User: The target is the tail protein from Marinobacter sp.

Target sequence: MIYTATITTSKNTALAALKHTVLNVTKGLVYKVEFYFPSGSAGLMGLAVFDGLFQLWPSTVGEFFASDDETISFDDMYLKEAAPYQLDIYTYNLDDTYDHQAQARVGLVSQDVYMARWLPTMGYDYFVELLNKMAAEQAKMAAEQAAQLQDTPYEWLVKQLEVSE

Starting minibinder: DSPIEKFEEVAEEARKELKKTNNVKAQARLIIRIMIAADELEDKIDDPEEKKKFQASAKRDFKEIMAIIKKNNDDHHQ

Structure prediction before any mutation:
Amino acid sequence: MIYTATITTSKNTALAALKHTVLNVTKGLVYKVEFYFPSGSAGLMGLAVFDGLFQLWPSTVGEFFASDDETISFDDMYLKEAAPYQLDIYTYNLDDTYDHQAQARVGLVSQDVYMARWLPTMGYDYFVELLNKMAAEQAKMAAEQAAQLQDTPYEWLVKQLEVSE
Amino acid sequence: DSPIEKFEEVAEEARKELKKTNNVKAQARLIIRIMIAADELEDKIDDPEEKKKFQASAKRDFKEIMAIIKKNNDDHHQ
């Protein structure tokens, strides 16, 4: 299933006042991610995706994707296990004249639907075990990111990005 | 090639990849990739009877793949 958001970010949207767009998804496994930047932004519009307070894409804390006439496309293996079943898209637009658009595209395989559709009972139990191991690794990554934010406070990063306005 | 033949190629490549790794994350990625391939190929089938034939064939392939993965992991623990 491909989940899509087309996001228009108003001119003069500073990093201190990021636009928040919710992409509603289901419980499942993210396997593909794409961000489309139409021509015209000259890299002045940036996009990052979070799950709550955890920065997913790009995984570098405080960094944003920004481009012009490009689709950024990559594979992932991110388990969306806990409610709320949404991704939090944050955008800025430093252009003082024009609004800019970007499109986020997220490929997600719903855990309950596709597992019952294709897997035999024994395969289902084994795949659940694999997913539990993946959830543990994701929890470790989230804890590491939270520790990094304590060492480099989020407000400090936001202030650094505001200077570029 | 037919949707069944295309999926048999995907399943064969998956079985070859399973000989190369017992890594849990790689196994999960493989399962997801072949599920996506099955869904995409099934969506291209208009005829309900051909769709049922594809579903039965793909489910057999999934059963074989999951049995191989389980055996590999059981042998690793033993």
């Amino acid at each position: 299933m491909i989940y899509t958001a087309t996001i228009t970010t108003s001119k003069n949207t500073a990093l201190a006042a990021l636009k928040h767009t919710v992409l509603n998804v289901t419980k499942g496994l993210v396997y593909k991610v794409e961000f489309y930047f139409p021509s015209g932004s000259a890299g002045l519009m940036g996009l990052a995706v979070f799950d709550g307070l955890f920065q997913l894409w790009p995984s570098t804390v405080g960094e944003f994707f920004a481009s012009d006439d490009e689709t950024i496309s990559f594979d992932d293996m991110y388990l969306k296990e806990a409610a709320p079943y949404q991704l939090d898209i944050y955008t800025y637009n430093l252009d003082d004249t024009y609004d800019h658009q970007a499109q986020a595209r997220v490929g997600l395989v719903s855990q309950d639907v596709y597992m019952a559709r294709w897997l035999p009972t024994m395969g289902y139990d084994y795949f659940v075990e694999l997913l539990n191991k993946m959830a543990a690794e994701q929890a470790k990554m989230a804890a590491e990111q939270a520790a990094q934010l304590q060492d480099t406070p989020y407000e400090w990063l936001v202030k650094q990005l505001e200077v570029s306005e | 090639d037919s949707p069944i033949e295309k999926f048999e190629e995907v399943a064969e490549e998956a079985r070859k990849e399973l000989k190369k790794t017992n890594n849990v994350k790689a196994q999960a990625r493989l399962i997801i990739r072949i599920m996506i391939a099955a869904d995409e190929l099934e969506d291209k089938i208009d005829d309900p009877e051909e769709k049922k034939k594809f579903q039965a064939s793909a489910k057999r392939d999934f059963k074989e793949i999951m049995a191989i993965i389980k055996k590999n992991n059981d042998d690793h623990h033993q």

Every structure and binding outcome here comes from computation rather than experiment.

What happens when binder Ile32 goes to Val and Met35 to Phe?

Reply: The pair is expected to enhance affinity greatly and becomes the running best. The starting binder has no reliable placement, but now Val32 nestles against target Leu29, Tyr31, Met77 and Val109, and Phe35 against target Tyr114, Trp118, Leu119 and Phe127. A compact side chain beside an aromatic ring seems to fit this hydrophobic surface, though neither change can be credited alone.

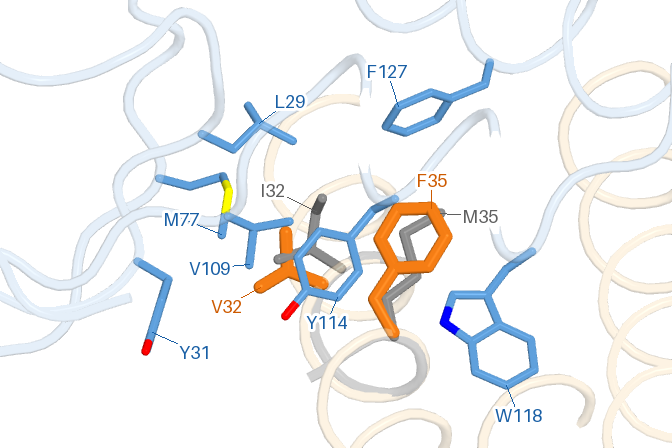
Ile32 to Val and Met35 to Phe, old side chains gray and new orange, with target residues including Tyr31 and Trp118 in blue. Each close-up shows one of several predicted models, with close polar atoms joined by dashes; the text follows the consensus of the predictions, so the two can differ.

User: What about Lys25 to Glu, Ala28 to Gly and Lys63 to Glu in the binder?

Reply: This step is strongly disfavored by the calculation and is dropped. Glu25 and Gly28 only graze target Met77, and position 28 loses target Met134, while Glu63 still meets target Pro120. Glycine removes a packing methyl group and may loosen the helix.

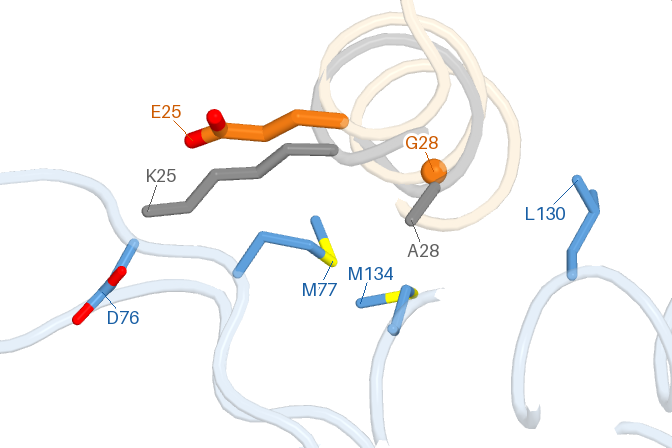
Ala28 to Gly and Lys25 to Glu, near target Asp76, Met77 and Met134.

User: And Ala28 to Ile with Lys59 to Arg?

Reply: They are predicted to be tolerated, about level with the running best, which stays. Ile28 adds target Leu29, Phe127, Leu130 and Leu131 to alanine's contacts, and Arg59 hydrogen-bonds to the backbone of target Arg117. Losses elsewhere, including binder Lys70's salt bridge to target Glu129, may offset these gains.

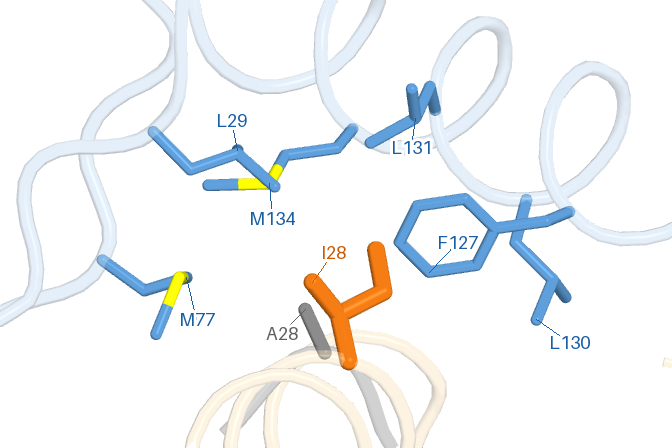
Ala28 to Ile, among target Met77, Phe127 and Met134.

User: How do Phe62 to Met and Lys70 to Arg fare?

Reply: They underperform in silico and are not kept. Met62 retains target Leu119 but loses the ring's contact with target Trp118. Arg70 stays against target Tyr126 yet, despite its positive charge, no longer pairs with target Glu129.

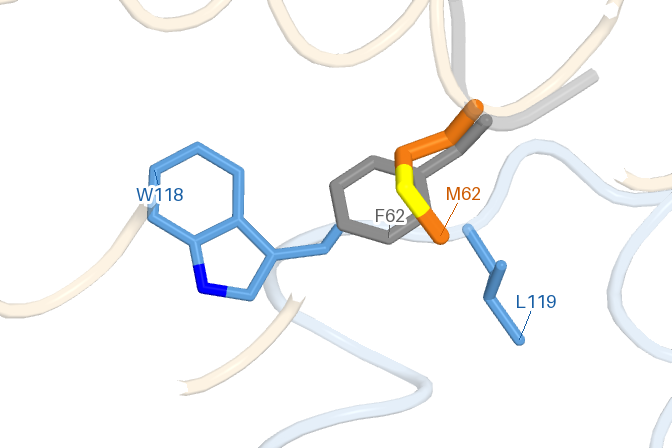
Phe62 to Met, beside target Trp118 and Leu119.

User: What of Arg29 to Leu, Ala38 to Val and Ala58 to Val?

Reply: The step is predicted to be very damaging, so the running best stands. No dependable complex emerges. Arg29 lay against target Met77 and both alanines against target Trp118, where branched valines may be too bulky.

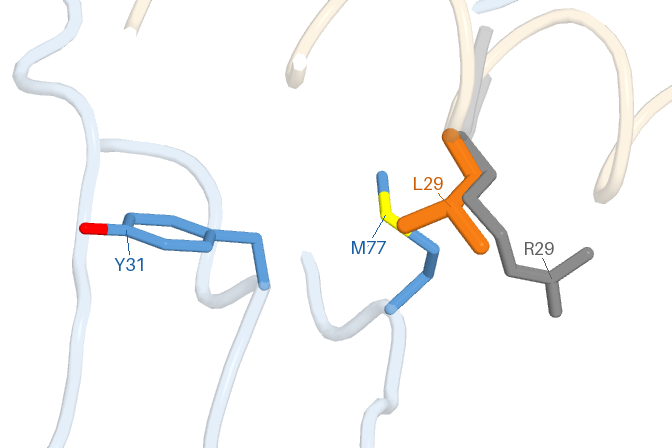
Arg29 to Leu, near target Tyr31 and Met77.

User: Ala28 to Ser, Lys63 to Met and Asn73 to Lys?

Reply: These are expected to reduce affinity sharply and are discarded. The original residues touched target Met77, Met134, Pro120 and Lys133, and the binder's position is now uncertain. A polar serine may suit its hydrophobic surroundings poorly.

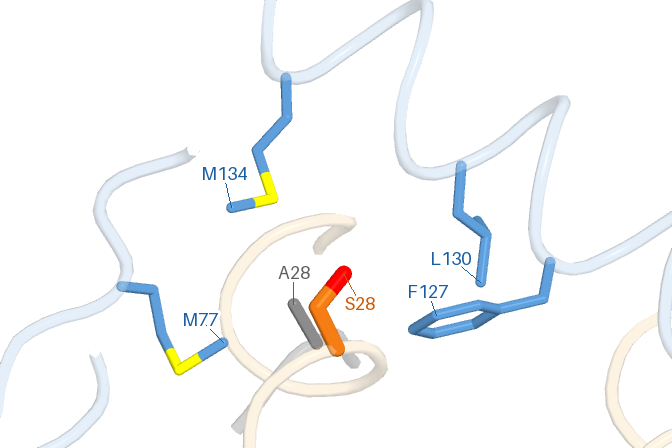
Ala28 to Ser, near target Met77 and Met134.

User: What follows from Val32 to Ile, Phe35 to Met and Asn73 to Gln?

Reply: The design underperforms badly in silico, so Val32 and Phe35 stay. With the starting residues back at the patch around target Tyr31 and Trp118, the binder again lacks a credible placement. That agrees with the first step, although Gln73 may contribute.

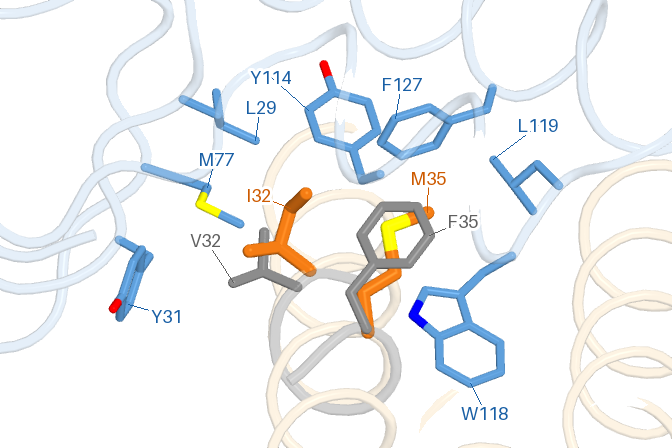
Phe35 to Met and Val32 to Ile, with target Tyr31, Met77 and Trp118.

User: And Lys25 to Val, Ala28 to Met and Ile31 to Phe?

Reply: The calculation heavily disfavors them, and none is kept. Met28 reaches target Phe127, Leu130 and Leu131, and Phe31 adds target Leu119. However, target Met77 loses position 28 and is only brushed by Val25, and binder Lys70's salt bridge disappears. The added bulk may shift the binder.

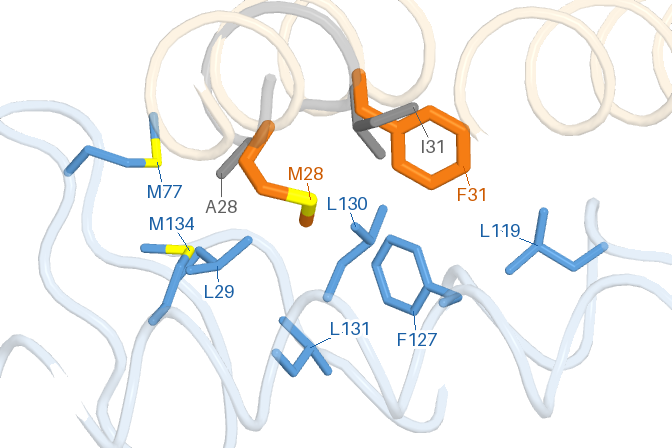
Ala28 to Met and Ile31 to Phe, among target Leu119, Phe127 and Met134.

User: How about Phe35 to Leu with Gln55 to His?

Reply: Affinity is expected to fall steeply, leaving the running best in place. Leu35 holds only target Trp118, giving up target Tyr114, Leu119 and Phe127. His55 gains a hydrogen bond to target Arg117's backbone, which apparently cannot make up for the ring's broad packing.

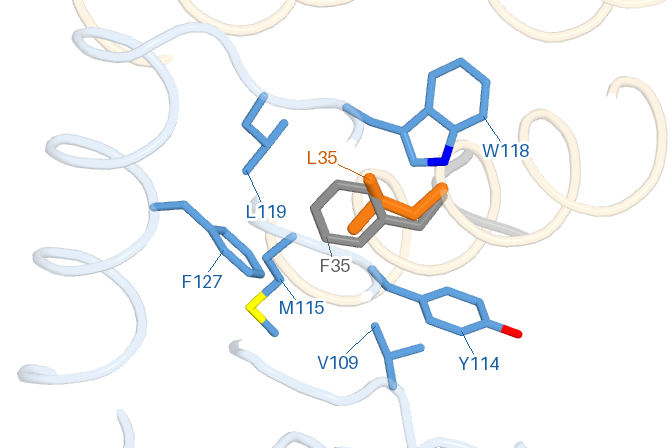
Phe35 to Leu, among target Tyr114, Trp118 and Phe127.

User: Arg29 to Tyr, Asp39 to Asn and Ala67 to Arg?

Reply: The set is predicted to be severely damaging and is dropped. Asp39 formed a salt bridge with target Arg117 and hydrogen bonds with target Tyr114 and Trp118. Removing its charge could matter, but with no trustworthy complex the cause stays open.

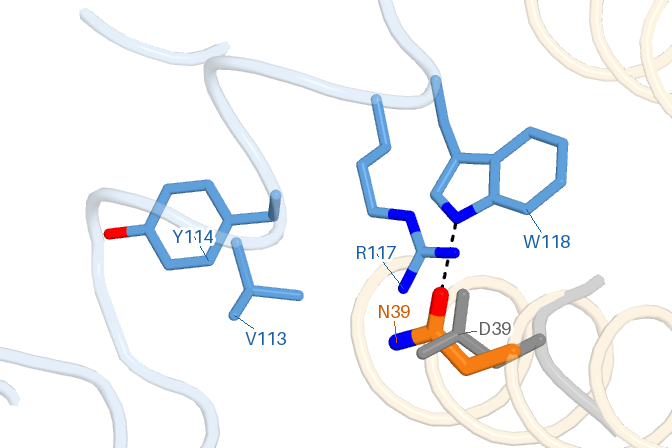
Asp39 to Asn, near target Tyr114, Arg117 and Trp118.

User: What about Lys25 to Arg, Lys59 to Arg and Lys63 to Asp?

Reply: This design outperforms the running best in silico and replaces it. Arg25 adds a salt bridge to target Asp76 and a hydrogen bond to target Met77's backbone. Arg59 keeps target Trp118, reaches target Pro120 and bonds to target Arg117's backbone. Asp63 trades target Pro120 for target Met122 and a hydrogen bond to target Gly123's backbone.

Arginine is a good donor to backbone carbonyls, and aspartate a good acceptor from backbone amides. Arg59 brought no net gain alongside Ile28, so the other changes may matter more, but none is isolated.

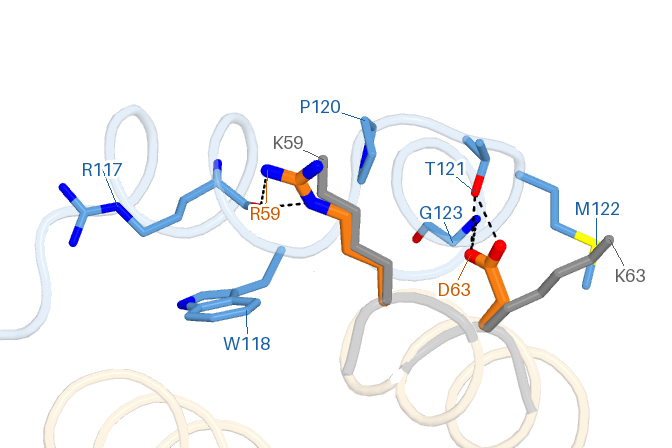
Lys59 to Arg and Lys63 to Asp, along target Arg117, Pro120 and Gly123.

User: And Arg29 to Asn, Asp39 to Glu and Phe54 to Thr?

Reply: They are strongly disfavored by the calculation and set aside. Asn29 still meets target Met77, but Thr54 leaves target Trp118, and Glu39 merely skims target Arg117, without aspartate's hydrogen bonds or salt bridge. Side-chain length therefore seems important at 39, even with the charge preserved.

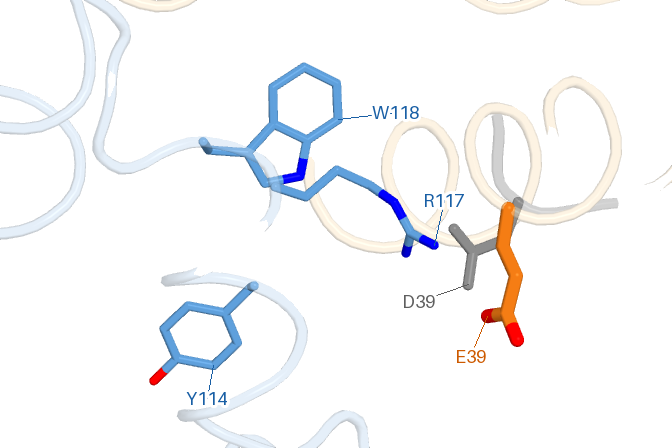
Asp39 to Glu, beside target Tyr114, Arg117 and Trp118.

User: How do Phe62 to Thr and Met66 to Ile do?

Reply: The pair is expected to reduce affinity greatly and is not adopted. Thr62 scarcely reaches target Trp118 and Leu119, and Ile66 loses target Phe127. These shorter, branched side chains probably cannot span the gap.

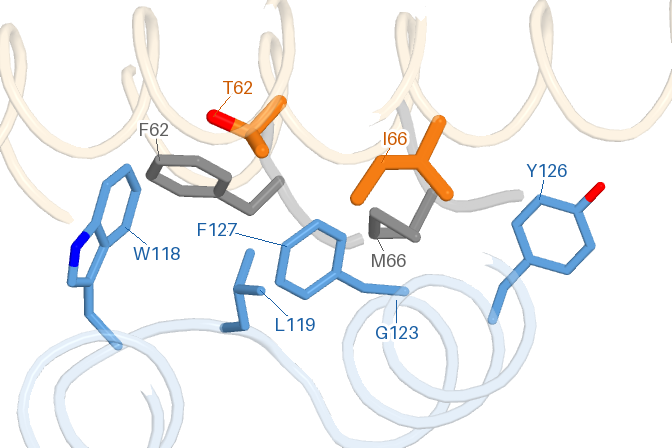
Met66 to Ile and Phe62 to Thr, near target Trp118, Tyr126 and Phe127.

User: Phe35 to Lys, Met66 to Phe and Lys70 to Leu?

Reply: These are predicted to be highly damaging, and the running best holds. No convincing binding mode remains. Lys35 would put a charge among the target's aromatic rings, Leu70 cannot form a salt bridge with target Glu129, and Phe66 may crowd target Gly123.

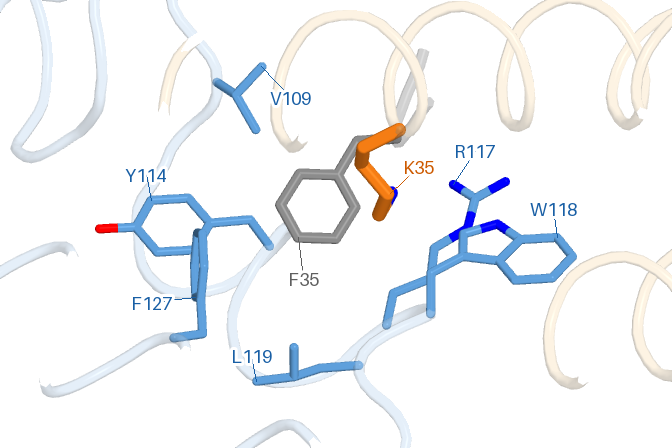
Phe35 to Lys, among target Tyr114, Trp118 and Phe127.

User: What of Phe35 to Val with His77 to Asp?

Reply: The design underperforms by a wide margin in silico and is dropped. Val35 touches target Tyr114, Met115 and Trp118 but loses target Leu119 and Phe127, again suggesting that the site needs a large side chain. Asp77 gives up only a faint contact with target Lys133.

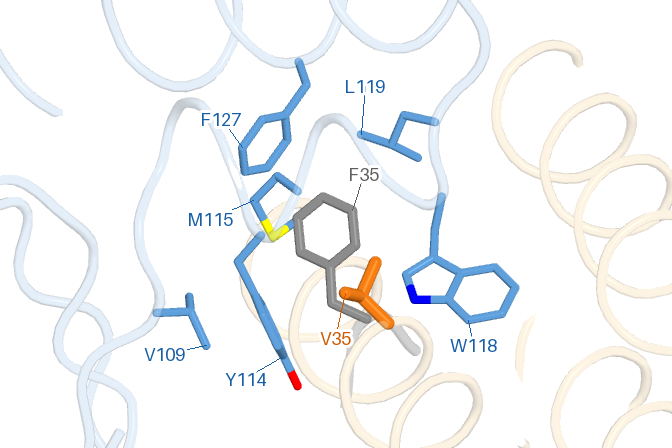
Phe35 to Val, with target Tyr114, Met115 and Trp118.

User: And Arg25 to Lys, Ile31 to Phe and Met66 to Leu?

Reply: The calculation strongly disfavors this step, so it is not carried forward. Lys25 loses arginine's polar links to target Asp76 and Met77, and Leu66 loses target Tyr126 and Phe127. Phe31 picks up target Leu130, apparently too little to compensate.

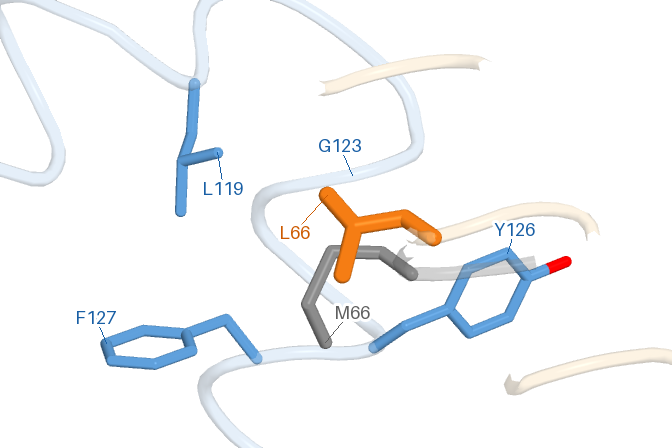
Met66 to Leu, near target Gly123, Tyr126 and Phe127.

User: How about Phe62 to Tyr with Met66 to Leu?

Reply: A large reduction in affinity is expected, and neither is kept. The binder cannot be placed with confidence. Tyrosine may bury a hydroxyl where phenylalanine met target Trp118 and Leu119, and leucine may again fall short of methionine's reach.

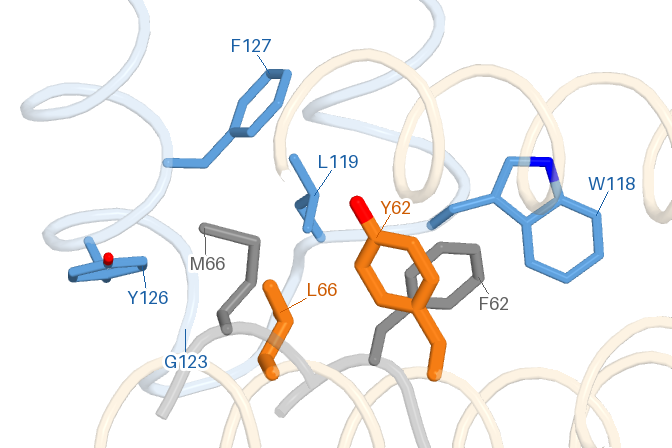
Met66 to Leu and Phe62 to Tyr, beside target Trp118, Leu119 and Phe127.

User: Val24 to Ile, Val32 to Tyr and Ala58 to Ile?

Reply: They are predicted to be very damaging and are discarded. Each enlarges a residue already in contact: Val24 with the target helix around Met134, Val32 with the target strands around Tyr31, and Ala58 with target Trp118. Crowding is plausible, but there is no reliable complex to confirm it.

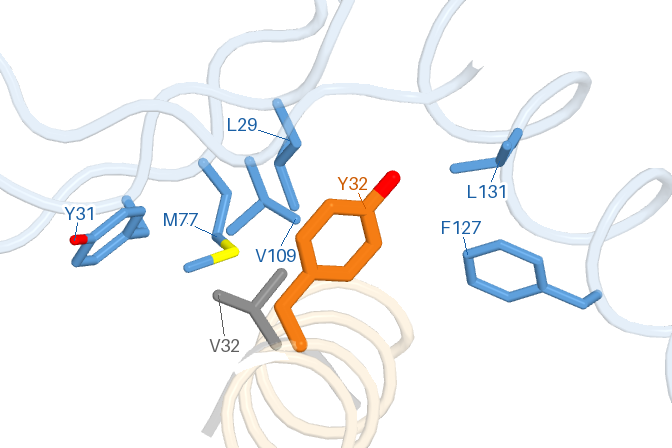
Val32 to Tyr, among target Leu29, Tyr31 and Val109.

User: Which design is best overall?

Reply: The one carrying Lys25 to Arg, Ile32 to Val, Met35 to Phe, Lys59 to Arg and Lys63 to Asp. It far outperforms the start in silico and has a confidently predicted interface.

Final sequence: DSPIEKFEEVAEEARKELKKTNNVRAQARLIVRIFIAADELEDKIDDPEEKKKFQASARRDFDEIMAIIKKNNDDHHQ

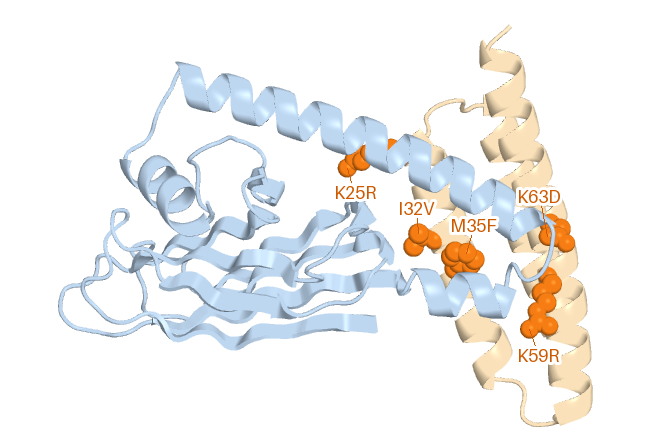
The final complex, target pale blue and binder pale orange, with side chains that differ from the start as orange spheres.

User: What does this target want from a binder?

Reply: The predictions favor a closely fitted hydrophobic face on the binder's second and third helices. Phe35 and Phe62 cover target Trp118 and Leu119, compact Val32 sits on the target's strands, and flexible Met66 reaches target Tyr126 and Phe127.

Around that face, they favor polar side chains of particular lengths: Asp39 for target Arg117, Arg25 for target Asp76, Lys70 for target Glu129, and Arg59 and Asp63 for the target's backbone.

Since the changes come in groups, each positional preference is an inference. With that caution, the predictions favor avoiding non-aromatic residues at binder position 35, replacements for Asp39, Phe62 or Met66, glycine or serine at 28, and extra bulk at 32, 38 or 58.